# Side-chain replacements in a minibinder against DsbC

Target, the disulfide bond corrector protein DsbC from Cellulophaga: MNSKIAKIAVFICFVTINIHLNAQENKVVIPLEEPTELDPVSVGAALVSSSKNIKKVIIKARILEGYHIYAYVPPSDPYIKSKVGIDVPNGAKLVDDMETPISNVYPGKSNLLIYKNEIEFKQNIAVNNSIEDNATITCWLYYQCCNANLCLPPIKKEIVLKLNK

Starting minibinder, 72 residues: MKLEPVPMPMEIFPRLVREVAKELGIRLKGWFIPFKDEETGERFALVYLMDEEGNVTAYKYDADKEELRRLN

The site consisted mostly of two target loops, one around P78, Y79 and I80, the other running from N147 to P154. The binder set its first helix against them, while its second strand formed backbone hydrogen bonds with both. All structures and binding effects described here were computed, not measured. Each step was built on the incumbent, the best design up to that point, and compared with it.

## The second strand and its surroundings

Step 1 combined F13L and F32S. In the helix, F13 had rested on target P78 and Y79; in the strand, F32 had paired its backbone with target C151. The pair was predicted to weaken binding greatly. No reliable pose emerged, and although lost aromatic packing was a plausible cause, neither replacement could be singled out.

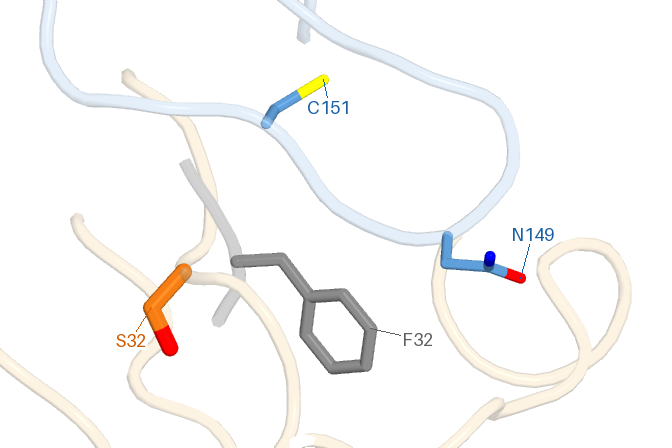
F32S laid onto the earlier pose, with the old side chain gray, the new one orange, and target N149 and C151 blue. Each close-up shows one of several predicted models, with close polar atoms joined by dashes; the description keeps to bonds found in a majority of the models.

Step 2 made G30D, at a strand glycine whose backbone hydrogen-bonded to target Q144 and to the backbone of target P78. Predicted binding diminished sharply, and the binder could not be placed with confidence. So close a backbone approach probably left little room for a side chain, especially a charged one.

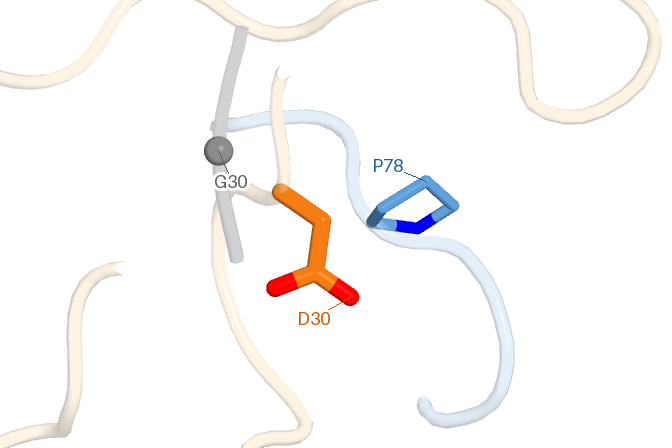
G30D laid onto the earlier pose, beside target P78.

In step 3, P7L replaced a loop proline that only grazed target N149. This was predicted to weaken binding substantially. The leucine made no lasting target contact, so the contacts explained little; proline's rigid ring may have shaped the loop leading into the helix.

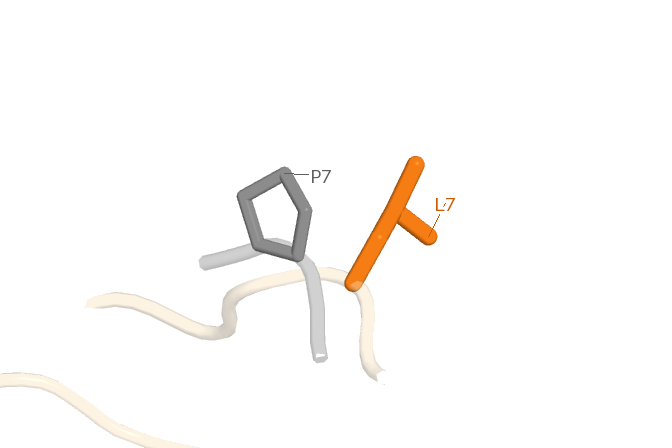
P7L, with the old binder laid onto the new pose and no target residue close enough to draw.

Step 4 paired V17N in the helix with L28M in a loop. V17 had packed against target P78, which L28 only brushed. A large loss of binding was predicted. N17 still met P78, M28 skimmed target D77 and P78, and binder P7, P14 and R27 gained packing on target N149, Y79 and P75, respectively. A polar amide may have suited the proline ring less than valine did, though the methionine could also have contributed.

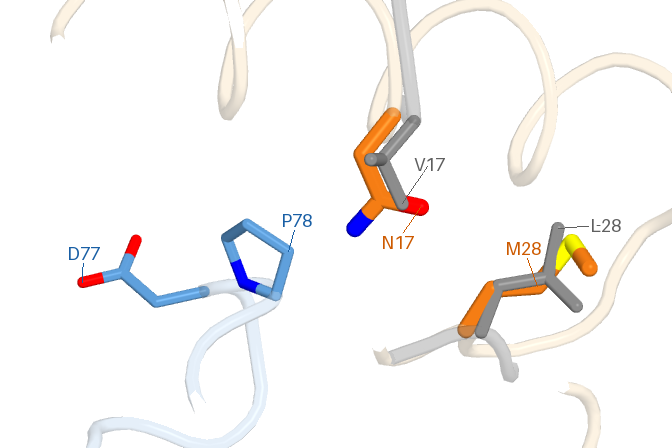
V17N and L28M near target D77 and P78.

Step 5 introduced K29L and F32L, both in the strand. K29 had hydrogen-bonded to the backbone of target D77 and lain across P78 and I80, while F32 paired with target C151. Together they were predicted to diminish binding severely, leaving no dependable pose. Leucine offered neither lysine's polar tip nor phenylalanine's ring, and either loss might have mattered.

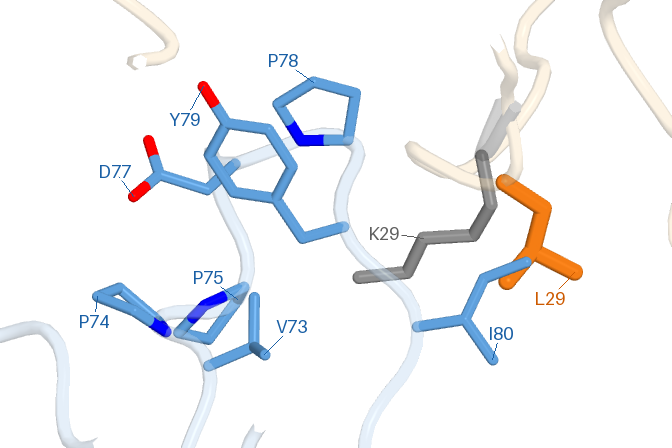
K29L laid onto the earlier pose, among target residues including D77, P78 and I80.

Step 6 joined K29L to G30Y, altering the stretch that contacted target D77, P78, I80 and Q144. Binding was predicted to weaken drastically, and the complex remained uncertain. Crowding at position 30 was a likely contributor, consistent with G30D.

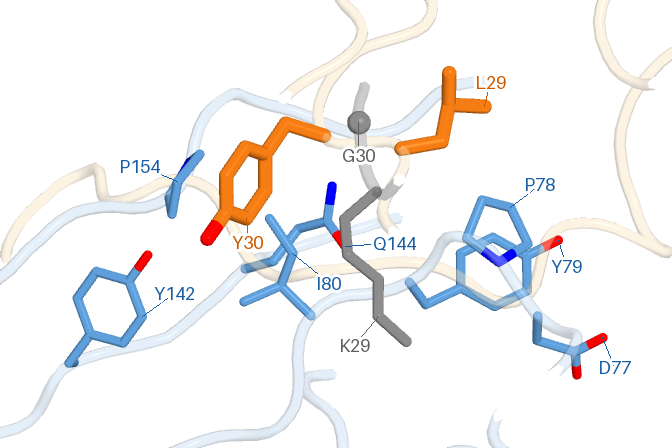
K29L and G30Y laid onto the earlier pose, near target P78, I80, Y142 and Q144.

## Contacts around target L150

Step 7 made M10F and P34V. From the helix, M10 had nestled among target Y79, A148, N149, L150 and C151; from the strand, P34 had leaned on target L150. The variant was predicted to weaken binding greatly and gave no trustworthy pose. A rigid phenyl ring may have been too large for methionine's niche, but the effect of losing the proline could not be separated.

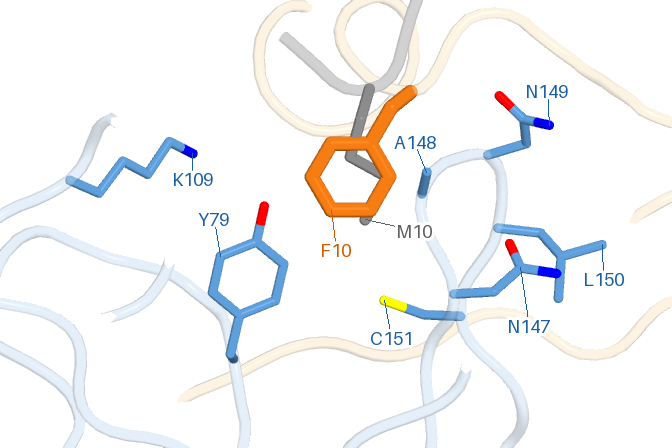
M10F with target Y79, K109 and N147 through C151.

Step 8 changed only the proline resting on target L150, with P34T. This was predicted to diminish binding. T34 exchanged that packing for a hydrogen bond to the backbone of target N149, and binder P14 gained contact with target Y79. The new bond apparently did not repay the loss of proline's nonpolar surface or rigidity.

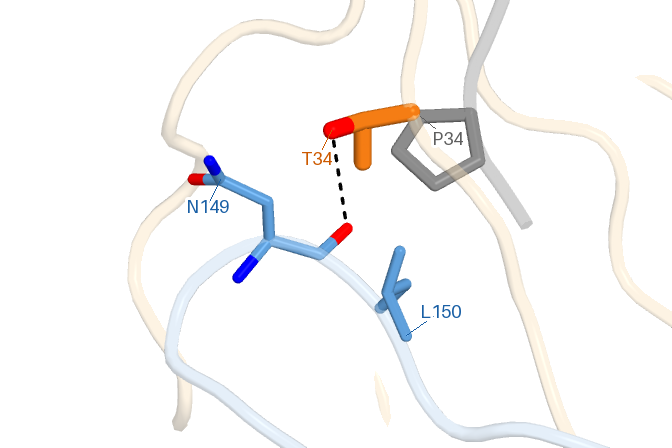
P34T beside target N149 and L150.

## Helix and strand around target P78

Step 9 combined F13M, at the ring covering target P78 and Y79, with K29A, at the lysine spanning target D77, P78 and I80. Predicted binding weakened steeply, with no convincing bound arrangement. Both replacements reduced side-chain bulk, which perhaps left this loop poorly covered.

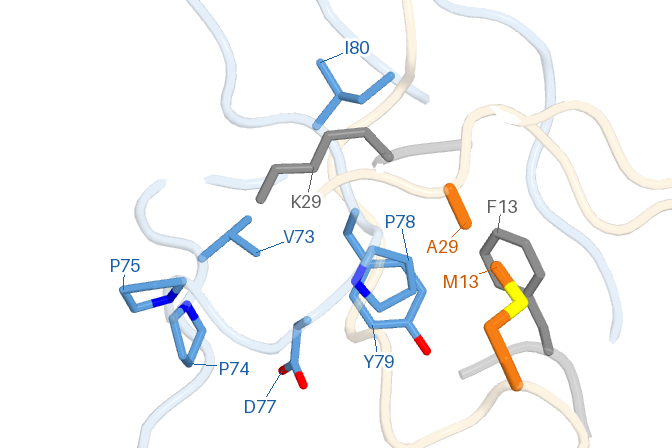
K29A and F13M laid onto the earlier pose, near target D77, P78, Y79 and I80.

Step 10 brought F13D and G30I. F13 had packed on target P78 and Y79, and the G30 backbone had bonded to target P78 and Q144. The pair was predicted to diminish binding greatly. No pose was secure; a charge in a nonpolar contact and a branched side chain at the glycine were both plausible causes.

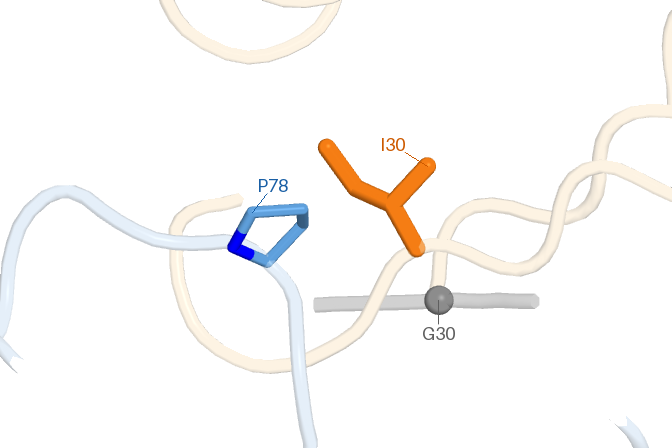
G30I laid onto the earlier pose, beside target P78.

Step 11 made P14E and K29Q. In the helix, P14 had touched target P78, while K29 bonded to the target D77 backbone and packed on P78 and I80. These replacements were predicted to strengthen binding, and both entered the incumbent. E14 packed on target P78 and Y79, hydrogen-bonded to Y79 and formed a salt bridge with target K109. Q29 kept the lysine's packing but bonded to the Y79 backbone, and binder P7 settled onto target N149. Charge pairing and removal of a helix proline could have helped, although neither replacement was tested alone.

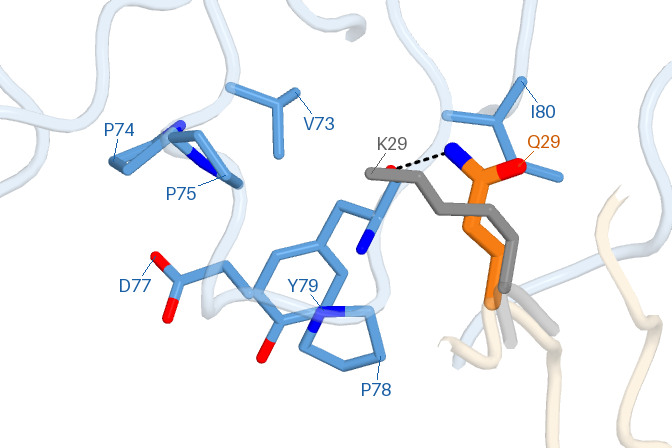
K29Q among target residues including D77, P78, Y79 and I80.

## Across the binding face and its margins

Step 12 placed W31V and P34I in the strand. W31 had spread over target I80 and C151 through P154, and P34 lay on target L150. Binding was predicted to weaken severely, and no reliable pose was found. Valine probably could not cover the indole's broad footprint, and replacing P34 had already been unfavorable with threonine.

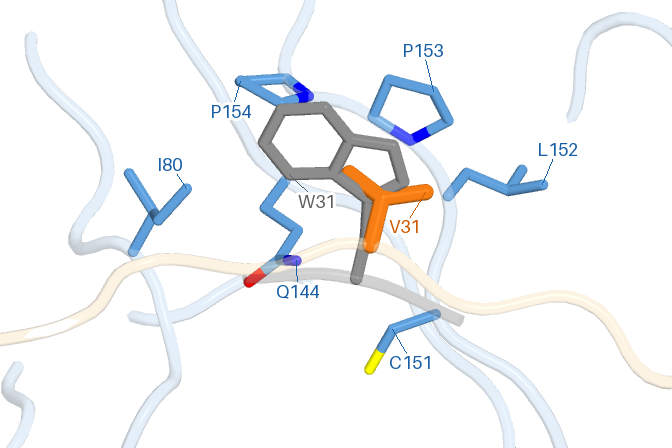
W31V laid onto the earlier pose, with target I80, Q144 and C151 through P154.

Step 13 tried E14Y and Q29R. E14 had engaged target P78, Y79 and K109, and Q29 had contacted target P78, I80 and the Y79 backbone. The combination was predicted to diminish binding sharply. Y14 packed on target D77, P78 and Y79 without the salt bridge or hydrogen bond, while R29 kept its packing and bonded to the D77 backbone instead. Losing glutamate's polar contacts was a likely factor, though arginine may have shared the cost.

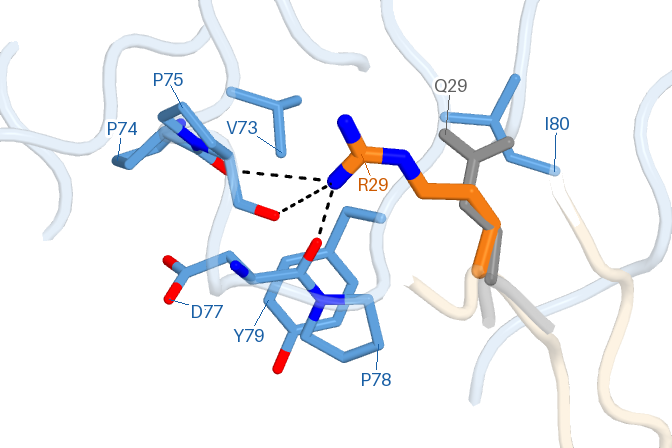
Q29R among target residues including D77, P78, Y79 and I80.

In step 14, P9S altered a loop residue grazing target N149, and F13L the ring on target P78 and Y79. They were predicted to weaken binding. S9 brushed target A148, and L13 packed on target P78 and C151 but no longer on Y79. The missing aromatic contact, a looser loop, or both may have been responsible.

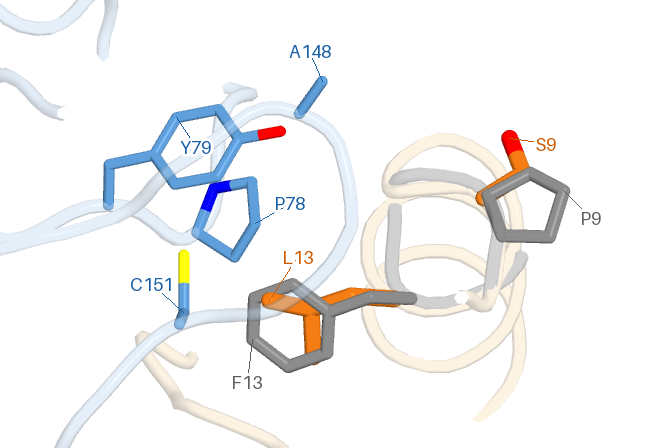
F13L and P9S with target P78, Y79, A148 and C151, the old binder laid onto the new pose.

Step 15 made M50E in the third strand, where methionine lightly touched target I80. Predicted binding diminished. E50 kept a similarly faint contact, but a carboxylate was presumably a poorer neighbor for isoleucine.

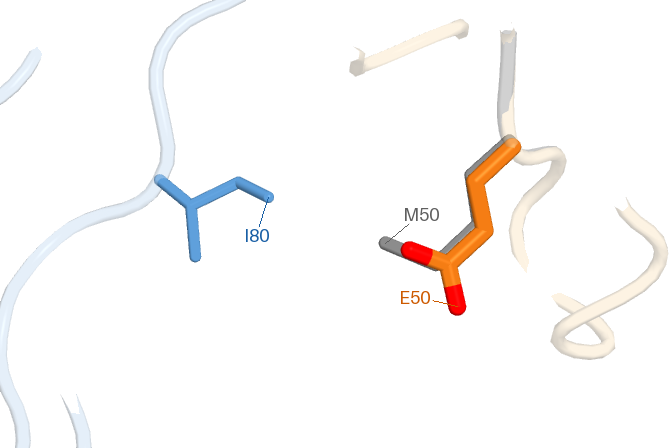
M50E beside target I80.

Step 16 made L3F in the first strand, at a residue with no persistent target contact. Predicted binding stayed about level, and the incumbent was retained. F3 also made no steady contact, which probably explained the indifference.

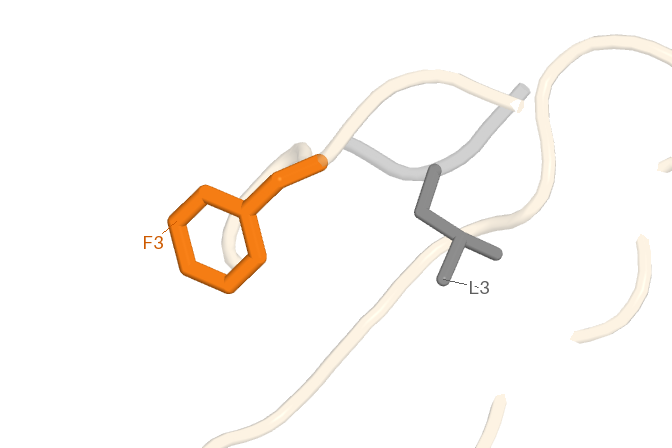
L3F, with the old binder laid onto the new pose and no target residue within drawing range.

## Around target C151 and the binder's outer loops

Step 17 introduced M10H, where methionine packed on target Y79, A148, L150 and C151. It was predicted to boost binding and was carried forward. H10 packed on target Y79, C146 and A148, and hydrogen-bonded to Y79 and the backbone of target N147. The compact imidazole seemed to fill the niche while satisfying polar groups, something the phenyl ring tried earlier could not offer.

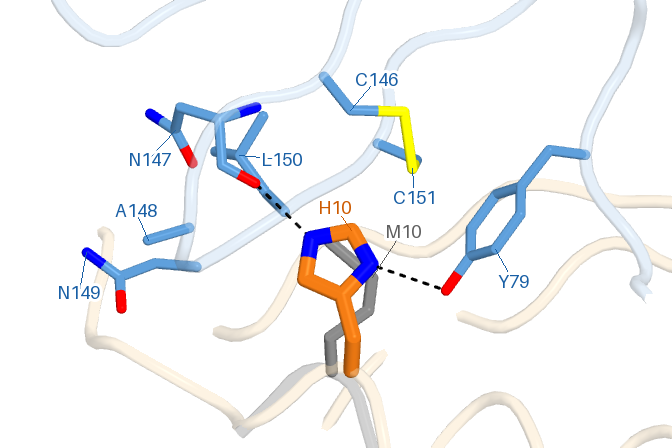
M10H with target Y79 and C146 through C151.

Step 18 combined Q29K and F32Y. Q29 had packed on target P78 and I80 and bonded to the Y79 backbone; F32 lay along target N149, L150 and C151, pairing backbones with C151. Binding was predicted to remain about the same, so neither was kept. Those contacts survived, with added hydrogen bonds from K29 to the target D77 backbone and from Y32 to the N149 and L150 backbones. Binder H10 gained packing on target C151 and binder E14 escaped the like charge of D77, but binder R27 lost its bond to the target P75 backbone. Gains and losses may have cancelled.

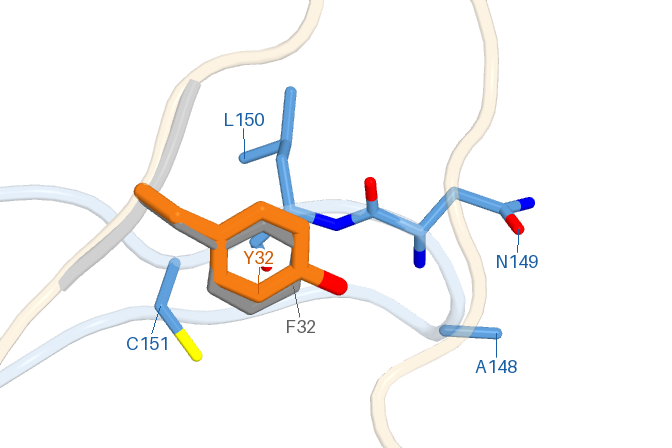
F32Y beside target A148, N149, L150 and C151.

Step 19 made E38L and A63M, at loop positions lacking stable target contacts. The pair was predicted to strengthen binding and joined the incumbent. Neither new side chain steadily touched the target, so the contacts did not explain the gain.

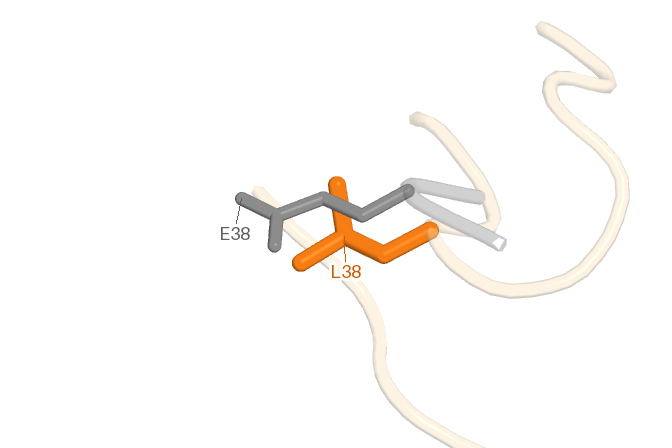
E38L, with no target residue near enough to draw.

## The whole interface

The best design carried M10H, P14E, K29Q, E38L and A63M, which together were predicted to boost binding greatly over the start, with a confidently modelled interface.

Final sequence: MKLEPVPMPHEIFERLVREVAKELGIRLQGWFIPFKDLETGERFALVYLMDEEGNVTAYKYDMDKEELRRLN

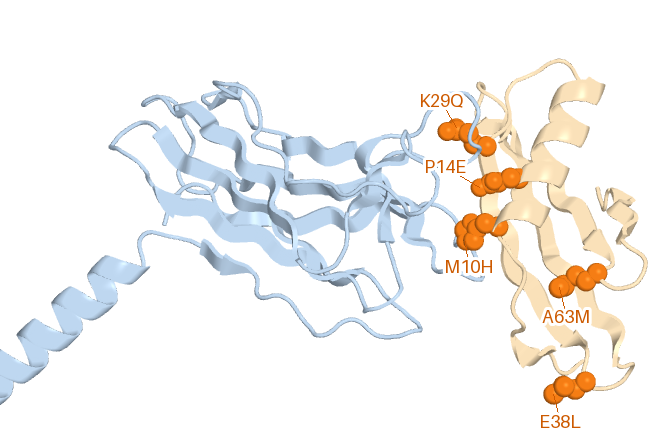
The final complex, with the target pale blue, the binder pale orange, and side chains that differ from the start as orange spheres.

The predictions favored a binder strand lying close enough to pair backbones with target P78 and C151. That meant glycine at binder position 30, flanked by a long polar side chain at 29 (glutamine or lysine), tryptophan at 31, an aromatic ring at 32 and proline at 34. In the binder's helix, they favored histidine at 10 to bond with target Y79 and N147, phenylalanine at 13 and valine at 17 to cover target P78, and glutamate at 14 to reach target Y79 and K109. The preferences at 10, 30 and 34 rested on single replacements, and the others on less decisive pairs.

The predictions argued against adding a side chain at binder position 30, shrinking the aromatic residues, giving up P7 or P34, and placing a charge beside target I80. Added hydrogen bonds appeared most useful where close packing was also preserved.